Researcher: The target is the putative HTH-type transcriptional regulator YybR: MTRGDLFDPACPTRRLLDRIGSKWTSMVVKLLAEADPAELRFSELQRRMPGVSQKMLSVTLRALAEDGLVTRRVEGAVPPRVHYGLTELGRSLEVPLAALREWAEAHMAEIDTAAGRVS

The starting design is an 83-residue minibinder: MELTIEEFIEENGKYLKELAKQGASKEELKDFIDDIMVYVMDASGFNIKLLRKVVELYKDVDEETYNDKKEMLKEIEEEKAAQ

Computed backbone of the complex, before any changes:
């Protein structure tokens, strides 16, 4: 294992952090973890993710699937139904993501006050 | 041999029209086309000609959605042109 060469531009950890730093990734992993072992259809994910475009969700899911974090299963062809779930590695990623979300929930009011943002 | 992506879109377009005749709701029809879209995006690597064919399926289902998808397609075209 490379010893966390976070400051090396070629570091694989940087690439992963860029990918999972997206709020869409955090939302996807949370929703799939809540449904696990059941899968969710693409449209179900999109409806539960206010503001995500179809393009952005598709890009996010494709990247997560390429990294082995999400499963993608196509049921049928006419009509198709595209289902998503978590791999074992993807389930393990929810642990640190949930912790980060909990931290955010606990501290965002304080952070917003310090930055001069109302309410 | 399996269907080409273009044949896949064509066959699903026929099925979509049959669902509409049978009284499927706008939401059900949009969910159906969304699945076609996500499949084609992945299978074709965001091929513009194929995505445009899928976008056209929204036209008779919901005008607002159709316009939104046309804008999405323009964004994808612009990103590819910038590469």
């Amino acid at each position: 294992m490379t010893r966390g060469d976070l400051f090396d531009p070629a570091c694989p950890t940087r690439r992963l952090l860029d990918r999972i730093g997206s709020k869409w990734t955090s939302m996807v992993v949370k929703l799939l973890a809540e449904a696990d072992p059941a899968e969710l259809r693409f449209s179900e994910l999109q409806r539960r993710m206010p503001g995500v475009s179809q393009k952005m969700l598709s890009v996010t899911l494709r990247a997560l699937a390429e990294d082995g974090l999400v499963t993608r299963r196509v049921e049928g062809a006419v009509p198709p139904r595209v289902h998503y779930g978590l791999t074992e590695l993807g389930r393990s990623l929810e642990v640190p993501l949930a912790a980060l979300r909990e931290w955010a929930e606990a501290h965002m009011a304080e952070i917003d006050t310090a930055a001069g943002r109302v309410s | 041999m399996e269907l080409t992506i273009e044949e896949f879109i064509e066959e699903n377009g026929k099925y979509l029209k049959e669902l509409a005749k049978q009284g499927a709701s706008k939401e059900e029809l949009k969910d159906f086309i969304d699945d076609i879209m996500v499949y084609v995006m992945d299978a074709s690597g965001f091929n513009i000609k194929l995505l445009r064919k899928v976008v056209e399926l929204y036209k008779d289902v919901d005008e607002e959605t159709y316009n939104d998808k046309k804008e999405m397609l323009k964004e994808i075209e612009e990103e590819k042109a910038a590469q």

How does it sit?

Modeller: Every structure and binding effect here is a model prediction, not an experimental finding. The binder's first helix lies against the target's A77–P80 loop through F8, N12 and Y15. Its second helix runs across target F42, V74 and V82, pairing D35 with target R41 and D42 with target R62 and R72. Its fourth helix meets target Q54 and K55.

Researcher: The first round mutates the binder's second helix with D35->Y. What happens?

Modeller: It is a large predicted loss. Aspartate forms a salt bridge with target R41, rests against P80 and R81, and hydrogen-bonds to the V82 backbone. With bulky, uncharged tyrosine, the binder cannot be placed reliably, so the new contacts are unknown.

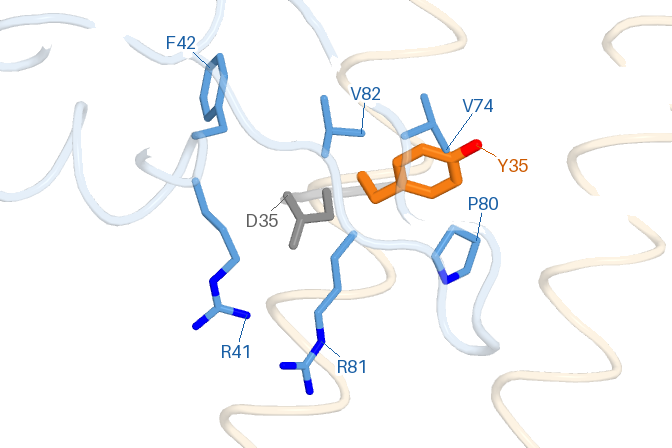
D35->Y near target R41, P80, R81 and V82, with the old side chain gray, the new one orange and target residues blue. The close-ups each come from a single predicted structure, whose polar contacts are dashed; the text follows the consensus of the predictions, so the two can differ.

Researcher: What about Y15->N, in the first helix?

Modeller: That scores below the parent, the best design so far. Tyrosine covers target V78 and P79, while asparagine reaches only V78. Binder F8 and N12 also lose their contacts with A77, and N12 leaves V78, suggesting that the ring steadies this helix against the loop.

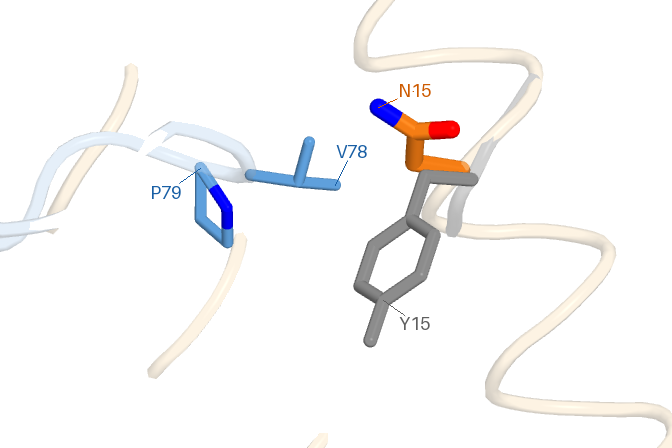
Y15->N with target V78 and P79.

Researcher: And N12->K, one turn earlier?

Modeller: The mutation is expected to hurt. Asparagine hydrogen-bonds to the backbone of target A77 and touches V78. The lysine version has no trustworthy placement, but a long, charged chain may be a poor substitute for that short amide.

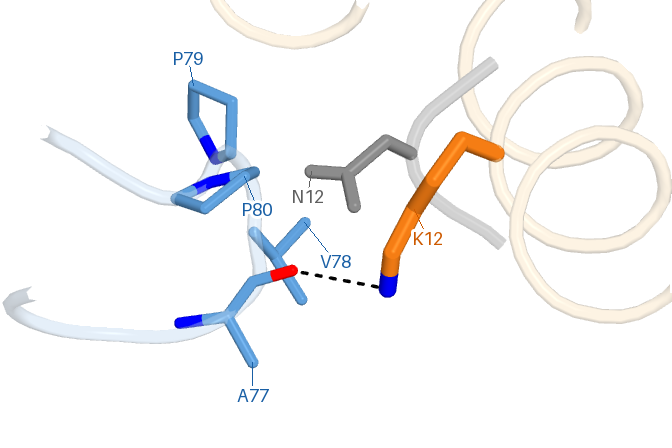
N12->K beside target A77 through P80.

Researcher: How does I36->V fare in the second helix?

Modeller: It is a predicted gain and becomes the parent. Isoleucine presses against target P80, whereas valine only grazes it, and binder D35 picks up P79. Removing one carbon may let the loop settle closer while keeping the position nonpolar.

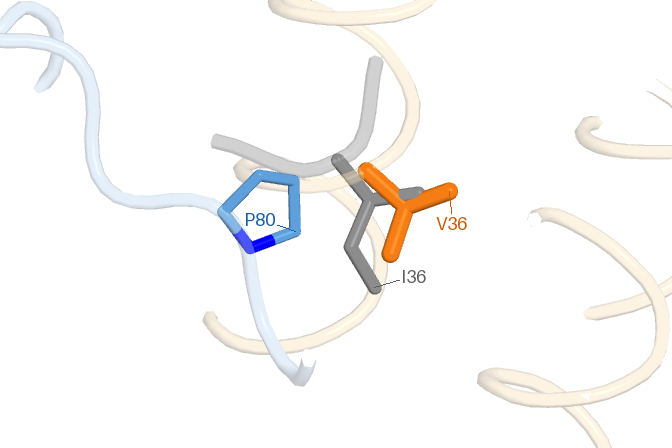
I36->V next to target P80.

Researcher: Then V36->T, at the same position?

Modeller: This design is far less likely to bind, by the model. Threonine brushes target P79 and P80, so the contacts alone explain little. It resembles valine in shape but swaps a methyl for a hydroxyl, which may be costly in nonpolar surroundings. Valine stays.

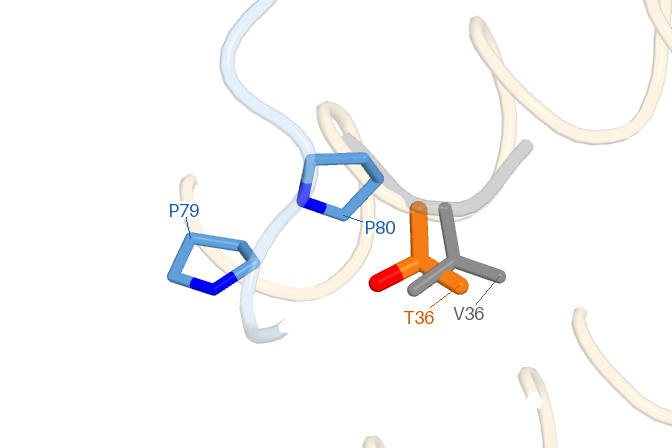
V36->T beside target P79 and P80.

Researcher: What does D42->A do, further along that helix?

Modeller: It scores above the parent and is carried forward. The salt bridges to target R62 and R72 disappear, but alanine still touches R72. Binder F46 gains R62, while M41 loses Q54. Exposed salt bridges often barely repay the cost of shedding water, and a smaller side chain may permit a better fit.

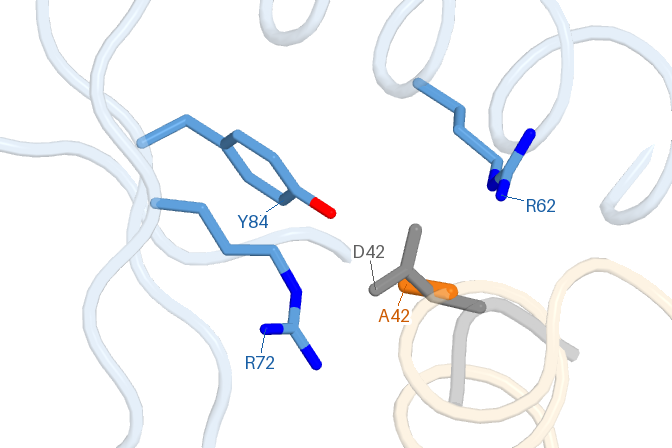
D42->A among target R62, R72 and Y84.

Researcher: And the same substitution at another aspartate, D35->A?

Modeller: Here the predicted loss is large. In this parent, aspartate pairs with target R41 and lies against P79. Alanine loses the pairing and only skims P79 and P80. Binder D34 gains a backbone hydrogen bond with Q54, but F8 and N12 let go of A77. The R41 link may help position the wider interface.

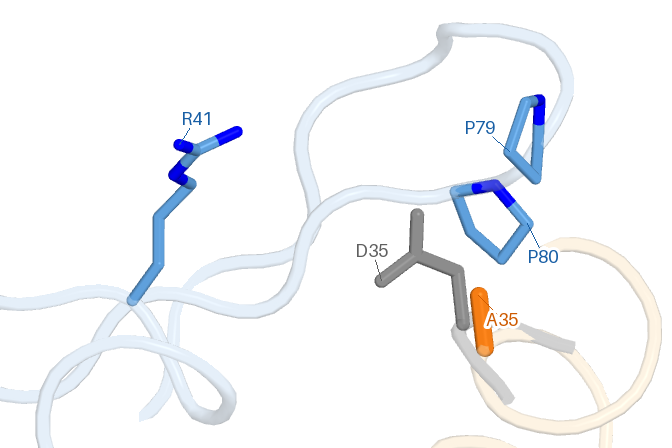
D35->A with target R41, P79 and P80.

Researcher: What comes of F8->V, in the first helix?

Modeller: It is expected to help, and it joins the parent. Phenylalanine touches target A77 and P80, while valine keeps only P80. A smaller group may fit more easily, though the contacts do not establish why.

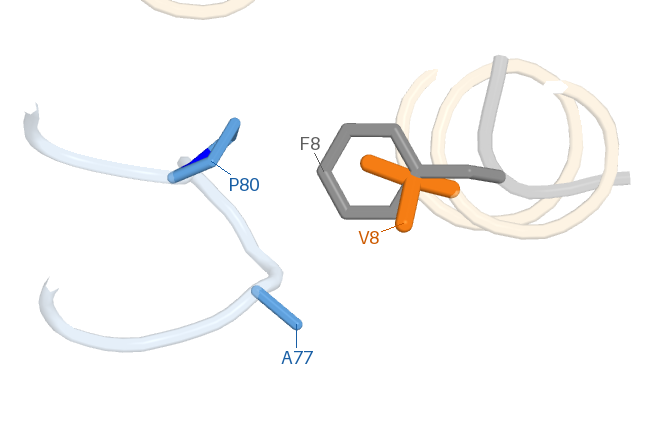
F8->V beside target A77 and P80.

Researcher: How about D35->S?

Modeller: It scores about level with the parent, which keeps aspartate. Serine replaces the salt bridge to target R41 with a hydrogen bond and retains P79. Compared with alanine, this suggests that a polar link matters more than a full charge.

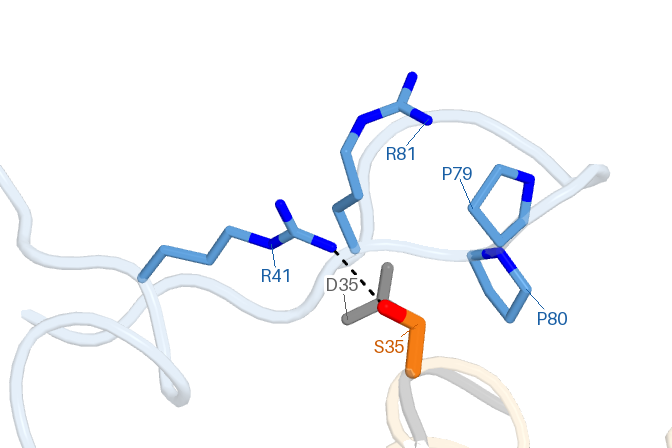
D35->S near target R41 and P79 through R81.

Researcher: What does A42->K bring?

Modeller: A large predicted loss. Alanine touches target R72, and its backbone now hydrogen-bonds to R62. Lysine lies against both arginines but loses that bond and puts positive charge close to R72, where repulsion is likely. Binder M41 regains Q54, and V8 slips off P80.

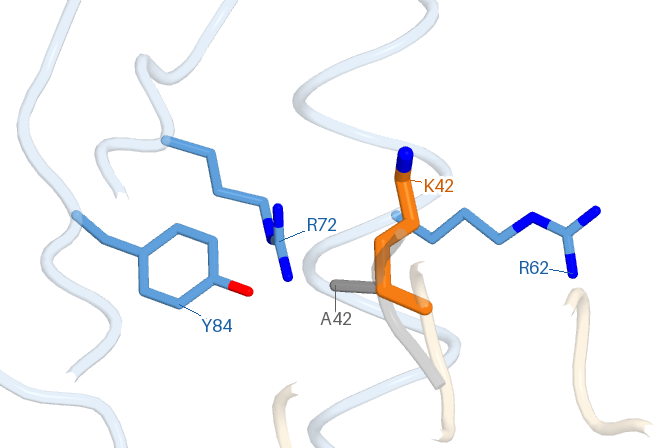
A42->K among target R62, R72 and Y84.

Researcher: And E11->D, in the first helix?

Modeller: No real change is predicted, so the parent stands. Either acid only grazes target V78. Binder V8 loses P80, apparently at little cost.

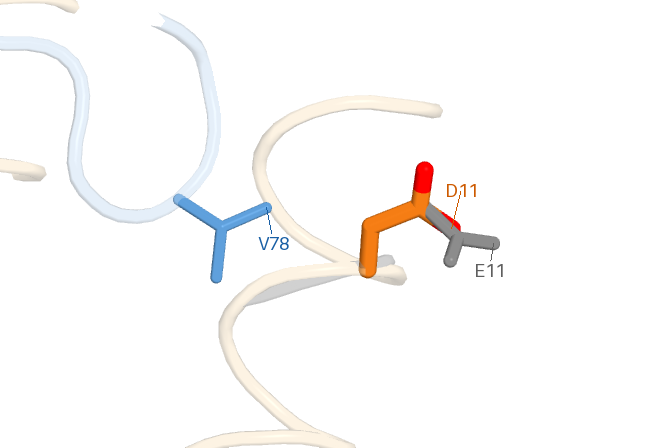
E11->D near target V78.

Researcher: Where does V8->L land?

Modeller: It scores about the same, and valine stays. Leucine keeps target P80 and adds A77, while binder Y39 gains V82. Both leucine and phenylalanine reach A77, so that contact seems not to decide the outcome.

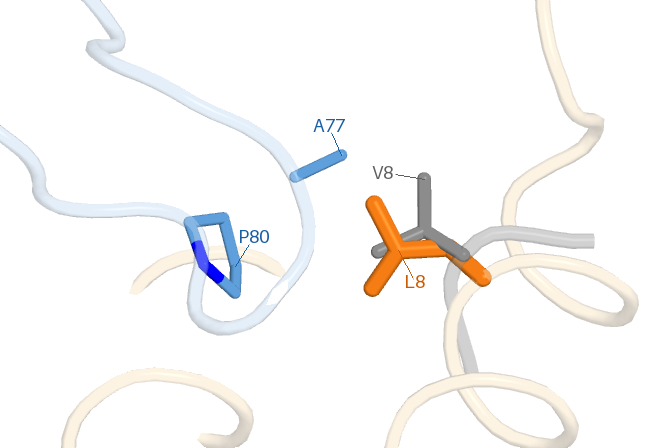
V8->L beside target A77 and P80.

Researcher: What about D68->E, in the fourth helix?

Modeller: It is expected neither to help nor to hurt, and is not kept. Neither residue makes lasting contact with the target, and the charge is unchanged.

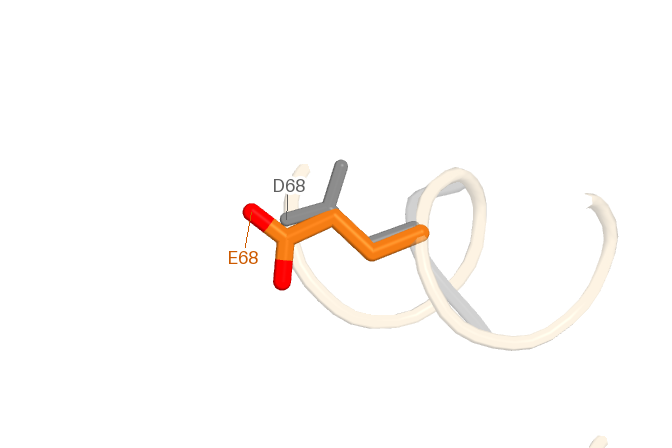
D68->E, with no target residue close enough to draw.

Researcher: How does the round with D35->F go?

Modeller: The design is less likely to bind, by the model. Phenylalanine keeps target P79 but loses the salt bridge to R41. Binder V8, V36 and Y39 gain G76, P80 and E75 respectively, while A42 loses R72. That extra packing may partly offset the missing polar link.

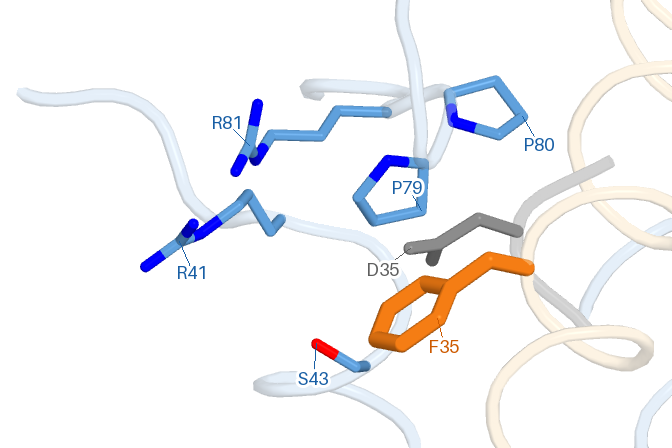
D35->F near target R41, S43 and P79 through R81.

Researcher: And L3->P, in the binder's opening loop?

Modeller: It scores roughly even with the parent, so leucine remains. Leucine brushes target A77, proline makes no consistent contact, and binder V8 loses P80. This end appears to contribute little.

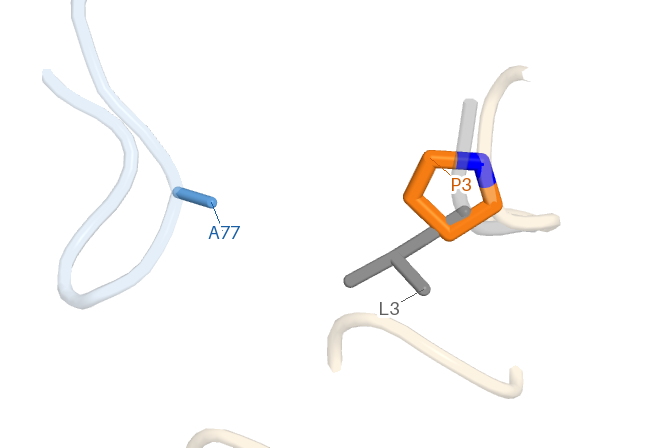
L3->P near target A77.

Researcher: What does E78->A do in the fourth helix?

Modeller: The prediction is essentially unchanged, and the mutation is left out. Neither side chain engages the target in a sustained way, so this charge seems dispensable.

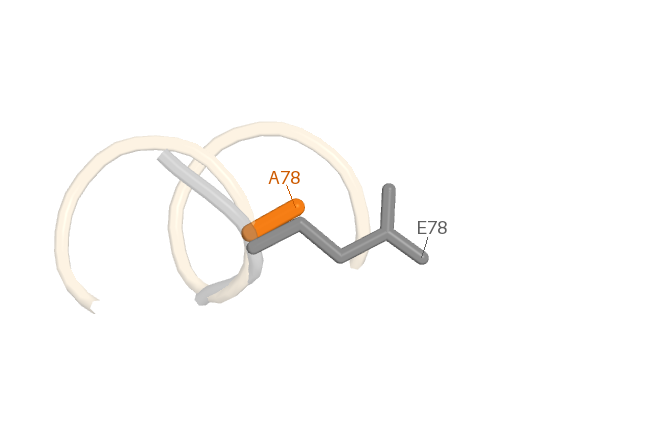
E78->A, with no target residue near enough to show.

Researcher: Which design comes out best overall?

Modeller: The one combining I36->V, D42->A and F8->V. It scores far above the start, with a confidently predicted interface.

Its sequence is: MELTIEEVIEENGKYLKELAKQGASKEELKDFIDDVMVYVMAASGFNIKLLRKVVELYKDVDEETYNDKKEMLKEIEEEKAAQ

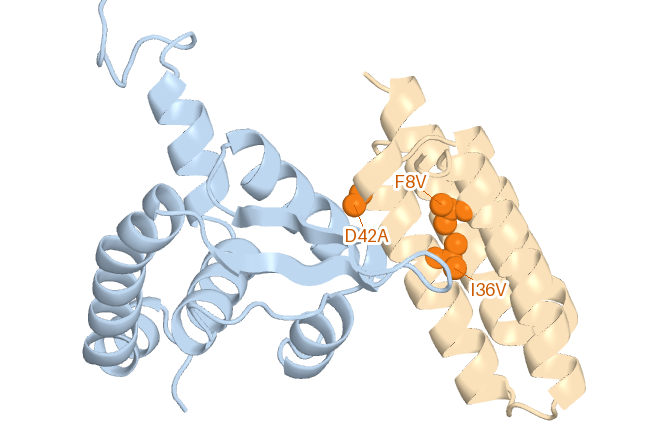
The final complex, with the target pale blue, the binder pale orange and side chains that differ from the start as orange spheres.

Researcher: So what does this target want from a binder?

Modeller: The predictions favor a short polar side chain at binder position 35, aspartate or serine, bonded to target R41. Along the target's A77–P80 loop, they favor N12 for its backbone hydrogen bond, Y15 for its broad nonpolar surface, valine or leucine at 8, and valine at 36. Facing target R62 and R72, small, neutral alanine is preferred at 42, even over an acid.

Other contacts are modelled but untested by mutation. Binder F32, V38, Y39 and F46 supply nonpolar packing, M37 and K69 meet target Q54, and E75 and E79 pair with target K55.

The predictions argue against alanine or aromatic rings at 35, threonine at 36, asparagine at 15, and lysine at 12 or 42. They favor fit over sheer contact: each retained mutation makes a side chain smaller, yet shrinking is expected to hurt where it gives up the link to R41 or the tyrosine's cover of the loop.